# Reading an antibody interface with an AP2 domain-containing protein

The target is an AP2 domain-containing protein from Oxalobacteraceae, possibly a single domain of it. The binding site spans a helix, neighboring strands and the loops around them. The binder is an antibody Fv.

Target sequence: MPIKYVGCYEIDYTAERLRGCGSWGAYVAIFTQSPNPMHRYNVTSKQRVRADQLFATEAEAQEQAADAAQSLVASRQRKYSTGA

Starting design: VH: EVQLVESGGGLVQPGGSLRLSCAASGFSIYDEFIHWVRQAPGKGLEWLGEILPKVVTTDYADSVKGRFTISADTSKNTAYLQMNSLRAEDTAVYYCARLLGWGSTGEDYYWGQGTLVTVSS VL: DIQMTQSPSSLSASVGDRVTITCRASQDINNFLAWYQQKPGKAPKLLIYSASSLQSGVPSRFSGSGSGTDFTLTISSLQPEDFATYYCQQALKSRLTFGQGTKVEIK

Co-folded model of the target and the binder:
Amino acid sequence: MPIKYVGCYEIDYTAERLRGCGSWGAYVAIFTQSPNPMHRYNVTSKQRVRADQLFATEAEAQEQAADAAQSLVASRQRKYSTGA
Amino acid sequence: EVQLVESGGGLVQPGGSLRLSCAASGFSIYDEFIHWVRQAPGKGLEWLGEILPKVVTTDYADSVKGRFTISADTSKNTAYLQMNSLRAEDTAVYYCARLLGWGSTGEDYYWGQGTLVTVSS
Amino acid sequence: DIQMTQSPSSLSASVGDRVTITCRASQDINNFLAWYQQKPGKAPKLLIYSASSLQSGVPSRFSGSGSGTDFTLTISSLQPEDFATYYCQQALKSRLTFGQGTKVEIK
């Protein structure tokens, strides 16, 4: 399962074949650090991103999932930097 | 000045549909989580769902999943709540809001004034 | 989803009283907790974020404490404008949840 780290967030990103068609969807799940380094807080359960799009290949969907995950965290990191 | 204004509430029969609007000003909804929250008369706050238009992702409370759909039109700076198969227990004041979620600070919260939806025969 | 349970559901108090409201999360939420005040016919107003951080413009008689699963909102000396309903909200999971509310009434 592909994983990307952005700041204190761990992002699991994947592509899955959609039911009823030969296309792929992009999905992410988000975790953040807990006091126990063997465990992370689950922030977001796996959910679809770029939901208005169908991707022809697994690789396209996976790339779009990774890009969407970075965009998600960037929006939150901007708020953190102004609120510190 | 940041403002959220809900509209589209009213009286509807059970089984009916209604679309609420959440017009935003003073910020772009494009990279913000916009939430919907309802409050039945005399009851507490119930989170319904969220949208982040930038990545086109939504999530819903189990109580409304499959019946309610959240969408956004960034060219109008407006979020929407489409409510289908309405039931009497959906009677509530509906708010749109920027809420404190993961990664938020206190300065990033705002609530609309609310719009009343009444589901009654 | 994380269930938030407040207690008490209501309380009666006099001006000048110290008021304590508790909130319990069904799982560890670290300090990702907010407190809101709501008056009839109005949208909720944020009081406390991150369990203990006072929102700008909120009087210092309000304070929050706790981490993990158990949290407390305290009003050190109740004022007439503090008669309202108070809600906690967890802010760890993206599927946000609120406590049931605590109504603070005049005695």

All structures and binding changes here are computed predictions, not measurements. Numbering runs sequentially along each chain, without a standard antibody scheme. Binder residues are marked heavy or light, and all others belong to the target. Each variant is built on and compared with the baseline, the best design so far.

## Threonine in place of heavy Val55

Problem: Heavy Val55, in CDR-H2, packs against target Ser71 and Leu72 and makes a backbone hydrogen bond with Arg50. For predicted binding, is threonine here an upgrade or a downgrade?

Solution: A downgrade. Threonine keeps the backbone bond but packs against Ala68 instead, and heavy Thr57 loses its hydrogen bonds to Gln47 and Arg48. A hydroxyl probably suits this helix surface less well than valine's methyl group.

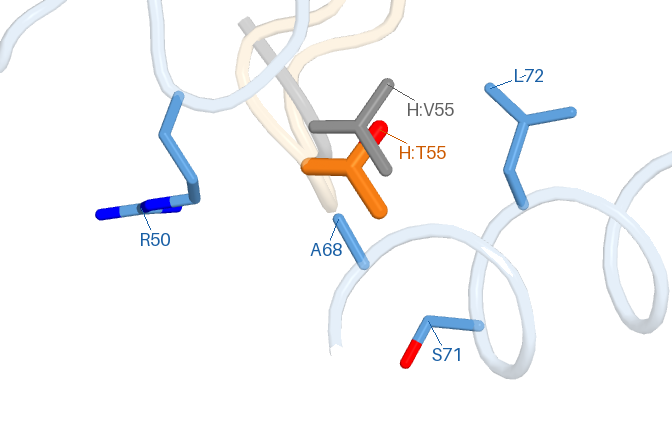
Threonine (orange) in place of heavy Val55 (gray), with target Arg50, Ala68, Ser71 and Leu72 (blue). The close-ups each come from a single predicted structure, whose polar contacts are dashed; the discussion ignores those that don't recur across predictions.

## Tryptophan in place of heavy Asp108

Problem: Heavy Asp108, in CDR-H3, only grazes target Lys79. Does tryptophan here give a stronger or a weaker predicted binder than the baseline?

Solution: Neither; the two are about equivalent. The ring rests against Arg78, and heavy Phe33 gains contact with Ser75, but the extra packing apparently brings no net benefit.

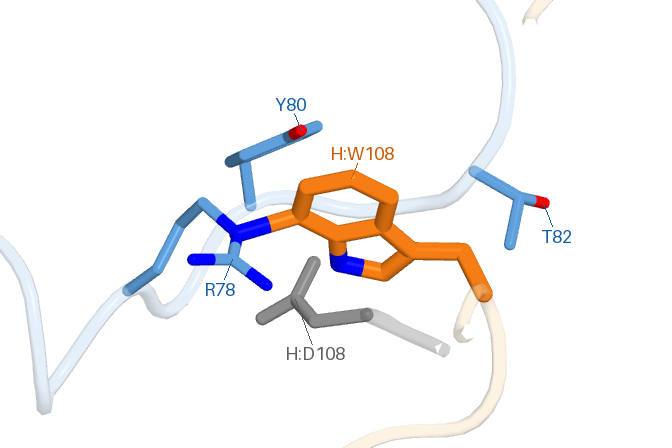
Tryptophan in place of heavy Asp108, with target Arg78, Tyr80 and Thr82 and the old binder overlaid on the new pose.

## Alanine in place of heavy Asp108

Problem: Explain briefly how alanine in place of the same aspartate, which brushes Lys79, changes predicted binding.

Solution: It boosts binding, and this variant becomes the baseline. Alanine itself hardly reaches Tyr80, but heavy Trp102 gains a hydrogen bond to Thr44, heavy Thr105 packs against Lys79, and heavy Phe33 meets Ser75. The benefit may be indirect, through the way the loop settles.

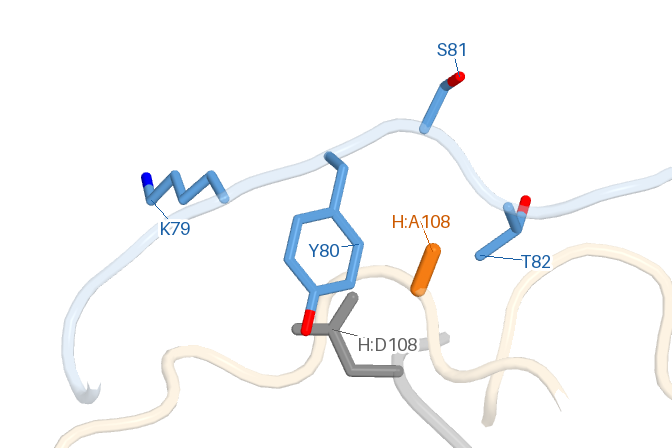
Alanine in place of heavy Asp108, with target Lys79, Tyr80, Ser81 and Thr82.

## Replacements at heavy 33, 54 and 110 and light 92

Problem: This variant has leucine in place of heavy Phe33, glycine in place of heavy Lys54, phenylalanine in place of heavy Tyr110 and histidine in place of light Leu92. In that order, the old residues pack against Leu72, Ser75 and Arg76; contact Arg50 and Ser71; hydrogen-bond to the Ser81 backbone; and lie against Tyr41 and Val43. Would dropping it mean missing a better predicted binder?

Solution: No; predicted binding declines sharply. The complex cannot be modelled with confidence, so the new contacts are unknown. Disturbing several parts of the interface at once may be too much, but no single replacement can be blamed.

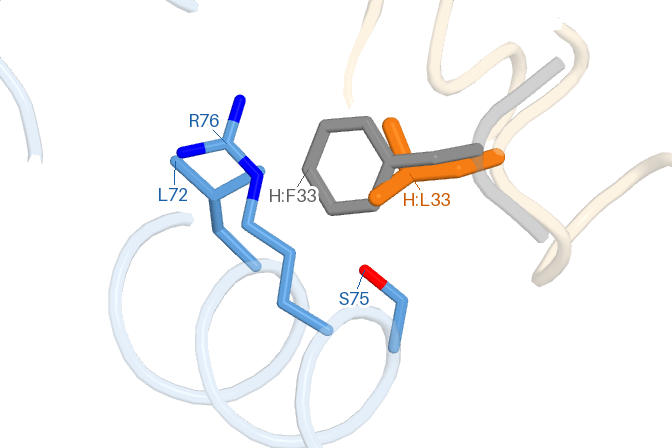
Leucine in place of heavy Phe33, with target Leu72, Ser75 and Arg76.

## Replacements at heavy 108 and light 30, 92 and 94

Problem: Consider isoleucine in place of heavy Ala108, leucine in place of light Asn30, phenylalanine in place of light Leu92 and aspartate in place of light Ser94. The alanine skims Tyr80, the asparagine and leucine pack against Tyr41, the leucine also meets Val43, and the serine hydrogen-bonds to Val43 and Thr44. Is this a predicted upgrade or downgrade?

Solution: A downgrade. Light Asp94 forms a salt bridge with Arg76 and light Phe92 reaches Thr32, but the other two new residues find no stable contact. The binder shifts, and heavy Trp102 leaves Tyr9. The local gains seemingly cannot offset the wider disruption.

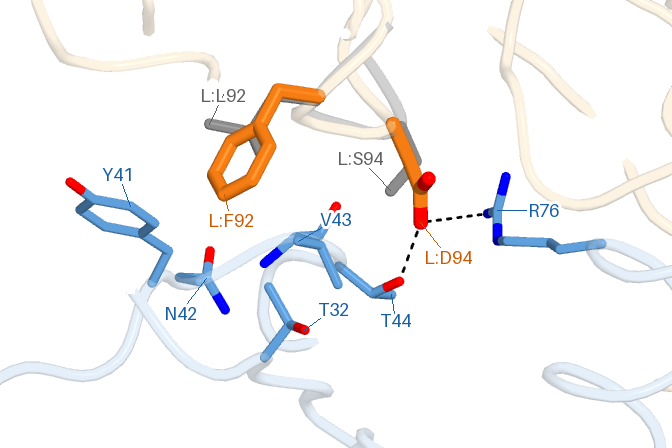
Aspartate in place of light Ser94 and phenylalanine in place of light Leu92, with target Thr32, Tyr41, Asn42, Val43, Thr44 and Arg76.

## Leucine in place of heavy Arg98

Problem: Heavy Arg98, at the base of CDR-H3, packs against target Tyr80. With leucine here, is the predicted binder stronger or weaker?

Solution: Stronger, and the replacement carries forward. Leucine packs against the same tyrosine, so the contacts alone do not explain the gain. Plausibly it covers the ring without bringing a positive charge near Arg78 and Lys79.

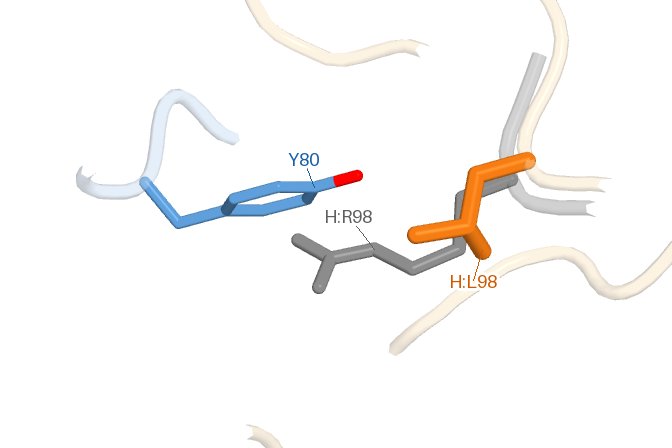
Leucine in place of heavy Arg98, with target Tyr80.

## Aspartate in place of heavy Ser104

Problem: Heavy Ser104, in CDR-H3, now makes only glancing contact with target Arg76. How does aspartate here change predicted binding?

Solution: It erodes binding. Aspartate brushes Arg76 and Arg78 without forming a salt bridge, while light Ser94 loses its hydrogen bonds to Thr44 and Arg76. The new charge may unsettle an existing polar network.

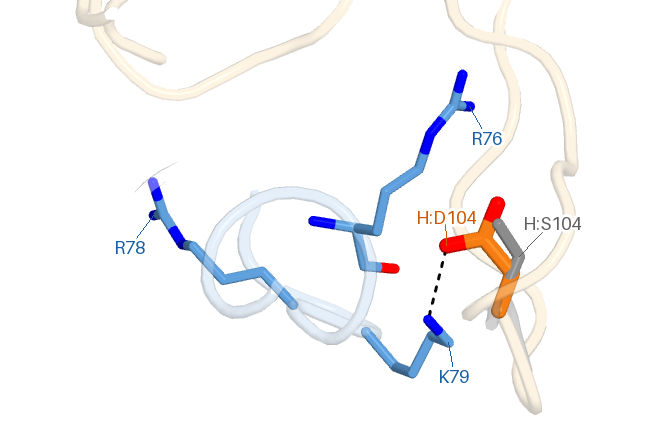
Aspartate in place of heavy Ser104, with target Arg76, Arg78 and Lys79.

## Arginine in place of heavy Gly103

Problem: Heavy Gly103 lightly touches target Tyr9, Arg76 and Gln77. Would discarding the arginine variant mean losing a better predicted binder?

Solution: No; predicted binding falls. Arginine finds no lasting partner, heavy Asp31 loses its salt bridge with Arg78, and heavy Glu32 comes away from Tyr80. A long, positive side chain probably fits poorly beside Arg76.

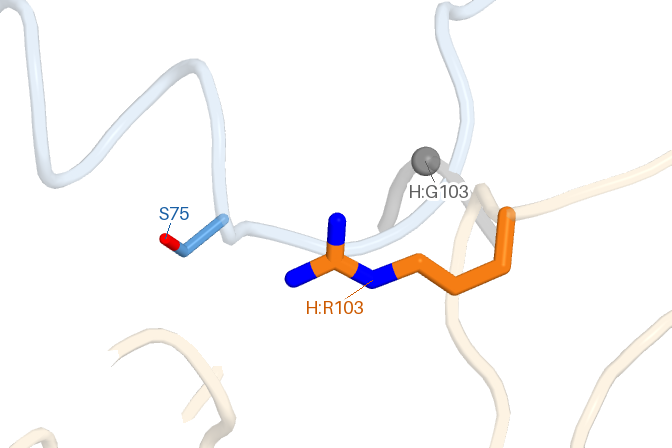
Arginine in place of heavy Gly103, with target Ser75 and the old binder overlaid on the new pose.

## Glutamine in place of heavy Glu50

Problem: Heavy Glu50, in CDR-H2, forms a salt bridge with target Arg76. Is glutamine an upgrade or a downgrade for predicted binding?

Solution: A large downgrade. Glutamine has no consistent target contact, and light Ser94 also loses its bond to Arg76; new contacts elsewhere do not compensate. Since glutamine is nearly the same shape as glutamate, the negative charge is probably what matters.

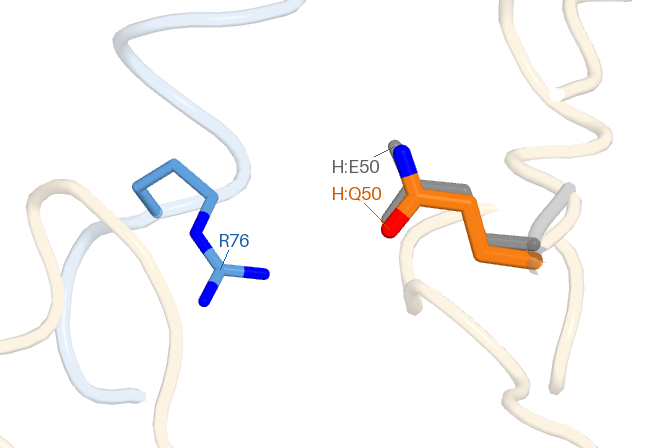
Glutamine in place of heavy Glu50, with target Arg76.

## Replacements at heavy 56, 104 and 110 and light 93

Problem: This variant has proline in place of both heavy Val56 and heavy Ser104, phenylalanine in place of heavy Tyr110 and aspartate in place of light Lys93. The valine lies along Arg50, Ala51 and Asp52, bonding to the Ala51 backbone. The serine grazes Arg76, the tyrosine packs against Tyr80 and Thr82, and the lysine hydrogen-bonds to Asn42. Is the predicted binder stronger or weaker?

Solution: Much weaker. The binder shifts, the bonds from these positions to Ala51 and Asn42 vanish, and heavy Pro104 and Phe110 make no steady contact. Heavy Pro56 bonds to Arg50 instead. Proline lacks a backbone NH, which may disturb the pairing, though its share of the loss is unknown.

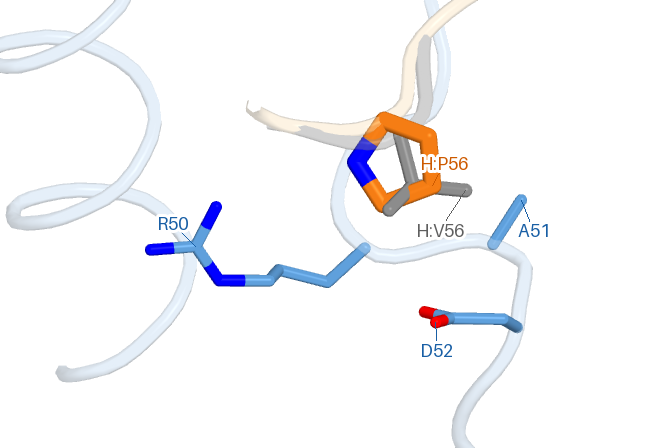
Proline in place of heavy Val56, with target Arg50, Ala51 and Asp52.

## Replacements at heavy 33, 103, 104 and 110

Problem: Take leucine in place of heavy Phe33, aspartate in place of both heavy Gly103 and heavy Tyr110, and alanine in place of heavy Ser104. The phenylalanine covers Leu72, Ser75 and Arg76, and the tyrosine meets Tyr80 and Thr82. The glycine and serine skim Arg76, the glycine also Tyr9 and Gln77. What happens to predicted binding?

Solution: It erodes severely. Heavy Leu33 retains only Arg76, and heavy Ala104 and Asp110 are disengaged, although heavy Asp103 hydrogen-bonds to Gln77. Lost aromatic packing is a plausible contributor, but the effects cannot be separated.

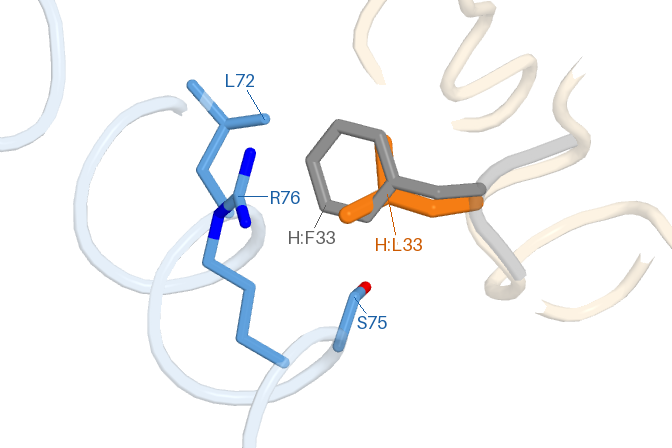
Leucine in place of heavy Phe33, with target Leu72, Ser75 and Arg76.

## Replacements at heavy 56, 103 and 108 and light 93

Problem: Here alanine stands in place of both heavy Val56 and heavy Gly103, aspartate in place of heavy Ala108 and tyrosine in place of light Lys93. The valine runs along Arg50 to Asp52, and the glycine brushes Tyr9, Arg76 and Gln77. The old alanine now packs against Tyr80, and the lysine bonds to Asn42. Would dropping this variant mean missing a better predicted binder?

Solution: Yes; it is predicted to bind better and becomes the baseline. Heavy Ala103 packs against all three residues that glycine only brushed, and heavy Ala56 keeps the backbone bond to Ala51. The restored heavy Asp108 packs against Tyr80 and bonds to the Ser81 backbone, so its value seems to depend on its surroundings. Light Tyr93 rests on Asn42 without hydrogen bonds. A snugger CDR-H3 may help, but the credit belongs to the set.

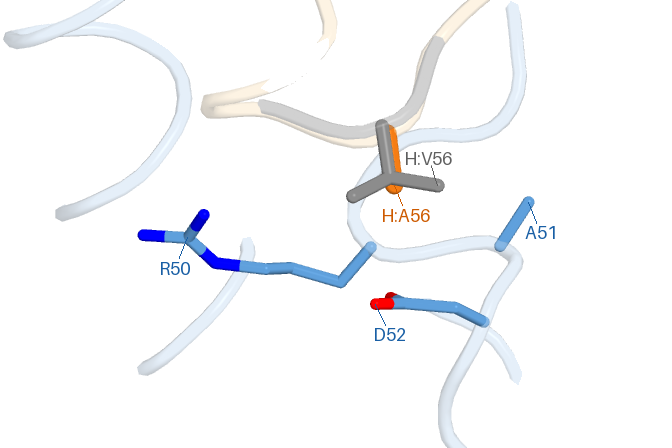
Alanine in place of heavy Val56, with target Arg50, Ala51 and Asp52.

## Arginine in place of heavy Gly106

Problem: Heavy Gly106, in CDR-H3, has no regular contact with the target. Is arginine here a predicted upgrade or downgrade?

Solution: Neither; it is a sideways move, and the baseline stands. Arginine packs against Lys79, where like charges may cancel any benefit.

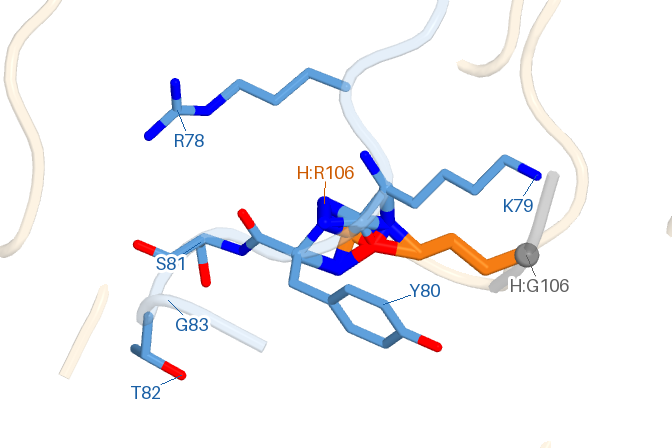
Arginine in place of heavy Gly106, with target Arg78, Lys79, Tyr80, Ser81, Thr82 and Gly83.

## Aspartate in place of heavy Ala103

Problem: Heavy Ala103 packs against target Tyr9, Arg76 and Gln77. Does aspartate make a stronger or a weaker predicted binder?

Solution: A weaker one. Aspartate hydrogen-bonds to Gln77 but gives up the other two contacts. Heavy Trp102 trades Thr44 and Leu72 for Gln77 and the Arg76 backbone, and light Asn30 loses its bond to Tyr41. With both charges faring poorly, this position appears to prefer a small, neutral residue.

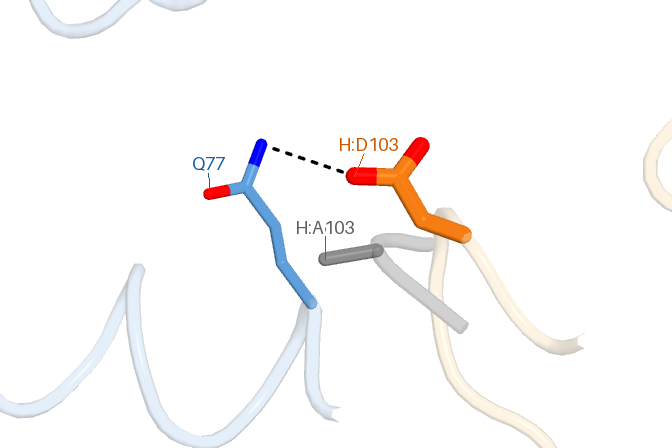
Aspartate in place of heavy Ala103, with target Gln77 and the old binder overlaid on the new pose.

## Glutamine in place of heavy Val55

Problem: Heavy Val55 now nestles among target Val49, Ala68, Ser71 and Leu72, with its backbone bonded to Arg50. How does glutamine change predicted binding?

Solution: It erodes binding. Glutamine adds hydrogen bonds to the backbones of Ala51 and Ala68 but packs only against Ala68, and heavy Leu52 loses Leu72. As with threonine, polarity seems a poor exchange for hydrophobic fit.

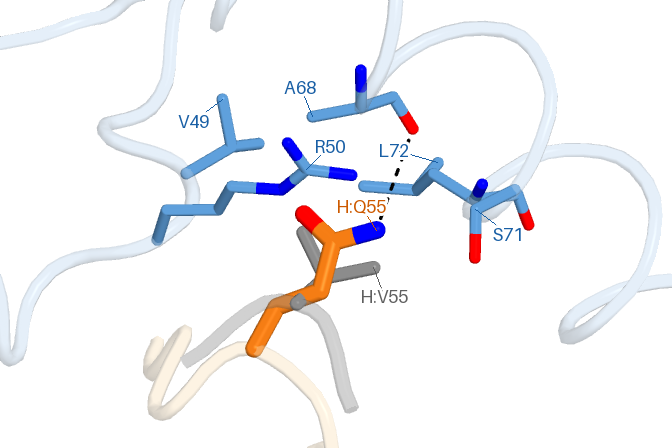
Glutamine in place of heavy Val55, with target Val49, Arg50, Ala68, Ser71 and Leu72.

## What this target wants from a binder

The best design overall has alanine in place of heavy Val56 and heavy Gly103, leucine in place of heavy Arg98 and tyrosine in place of light Lys93, with heavy Asp108 restored. It is predicted to bind far better than the starting design, and its interface is modelled with confidence.

Final design: VH: EVQLVESGGGLVQPGGSLRLSCAASGFSIYDEFIHWVRQAPGKGLEWLGEILPKVATTDYADSVKGRFTISADTSKNTAYLQMNSLRAEDTAVYYCALLLGWASTGEDYYWGQGTLVTVSS VL: DIQMTQSPSSLSASVGDRVTITCRASQDINNFLAWYQQKPGKAPKLLIYSASSLQSGVPSRFSGSGSGTDFTLTISSLQPEDFATYYCQQALYSRLTFGQGTKVEIK

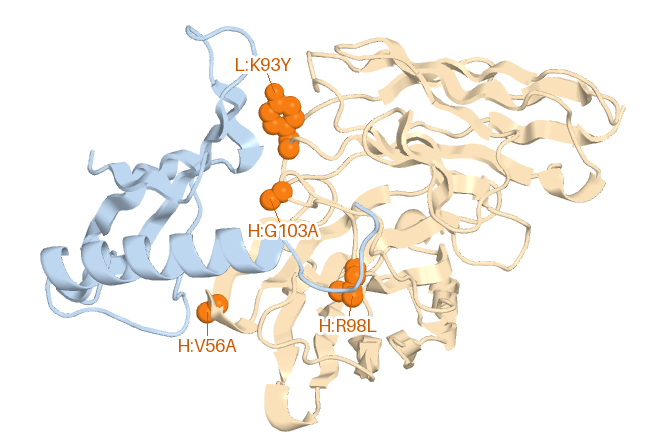
The final complex, with the target pale blue, the binder pale orange and side chains that differ from the start as orange spheres.

The predictions favor a negative charge at heavy 50 facing target Arg76, a compact hydrophobic residue at heavy 55 against Leu72, leucine over arginine at heavy 98 beside Tyr80, and a small, neutral residue at heavy 103.

The modelled interface also rests on features never changed in isolation. Heavy Phe33 and Trp102 supply aromatic packing on the helix, and CDR-H2 pairs with the backbone of Arg50 and Ala51. On the strand, light Asp28, Asn30 and Leu92 surround Tyr41, while light Ser94 hydrogen-bonds to Val43 and Thr44.

The predictions argue against neutralizing heavy Glu50, polar residues at heavy 55, charge at heavy 103 and aspartate at heavy 104. Extra bulk at heavy 106 or 108 brings no predicted gain, and a new hydrogen bond or salt bridge is not enough when established packing is lost.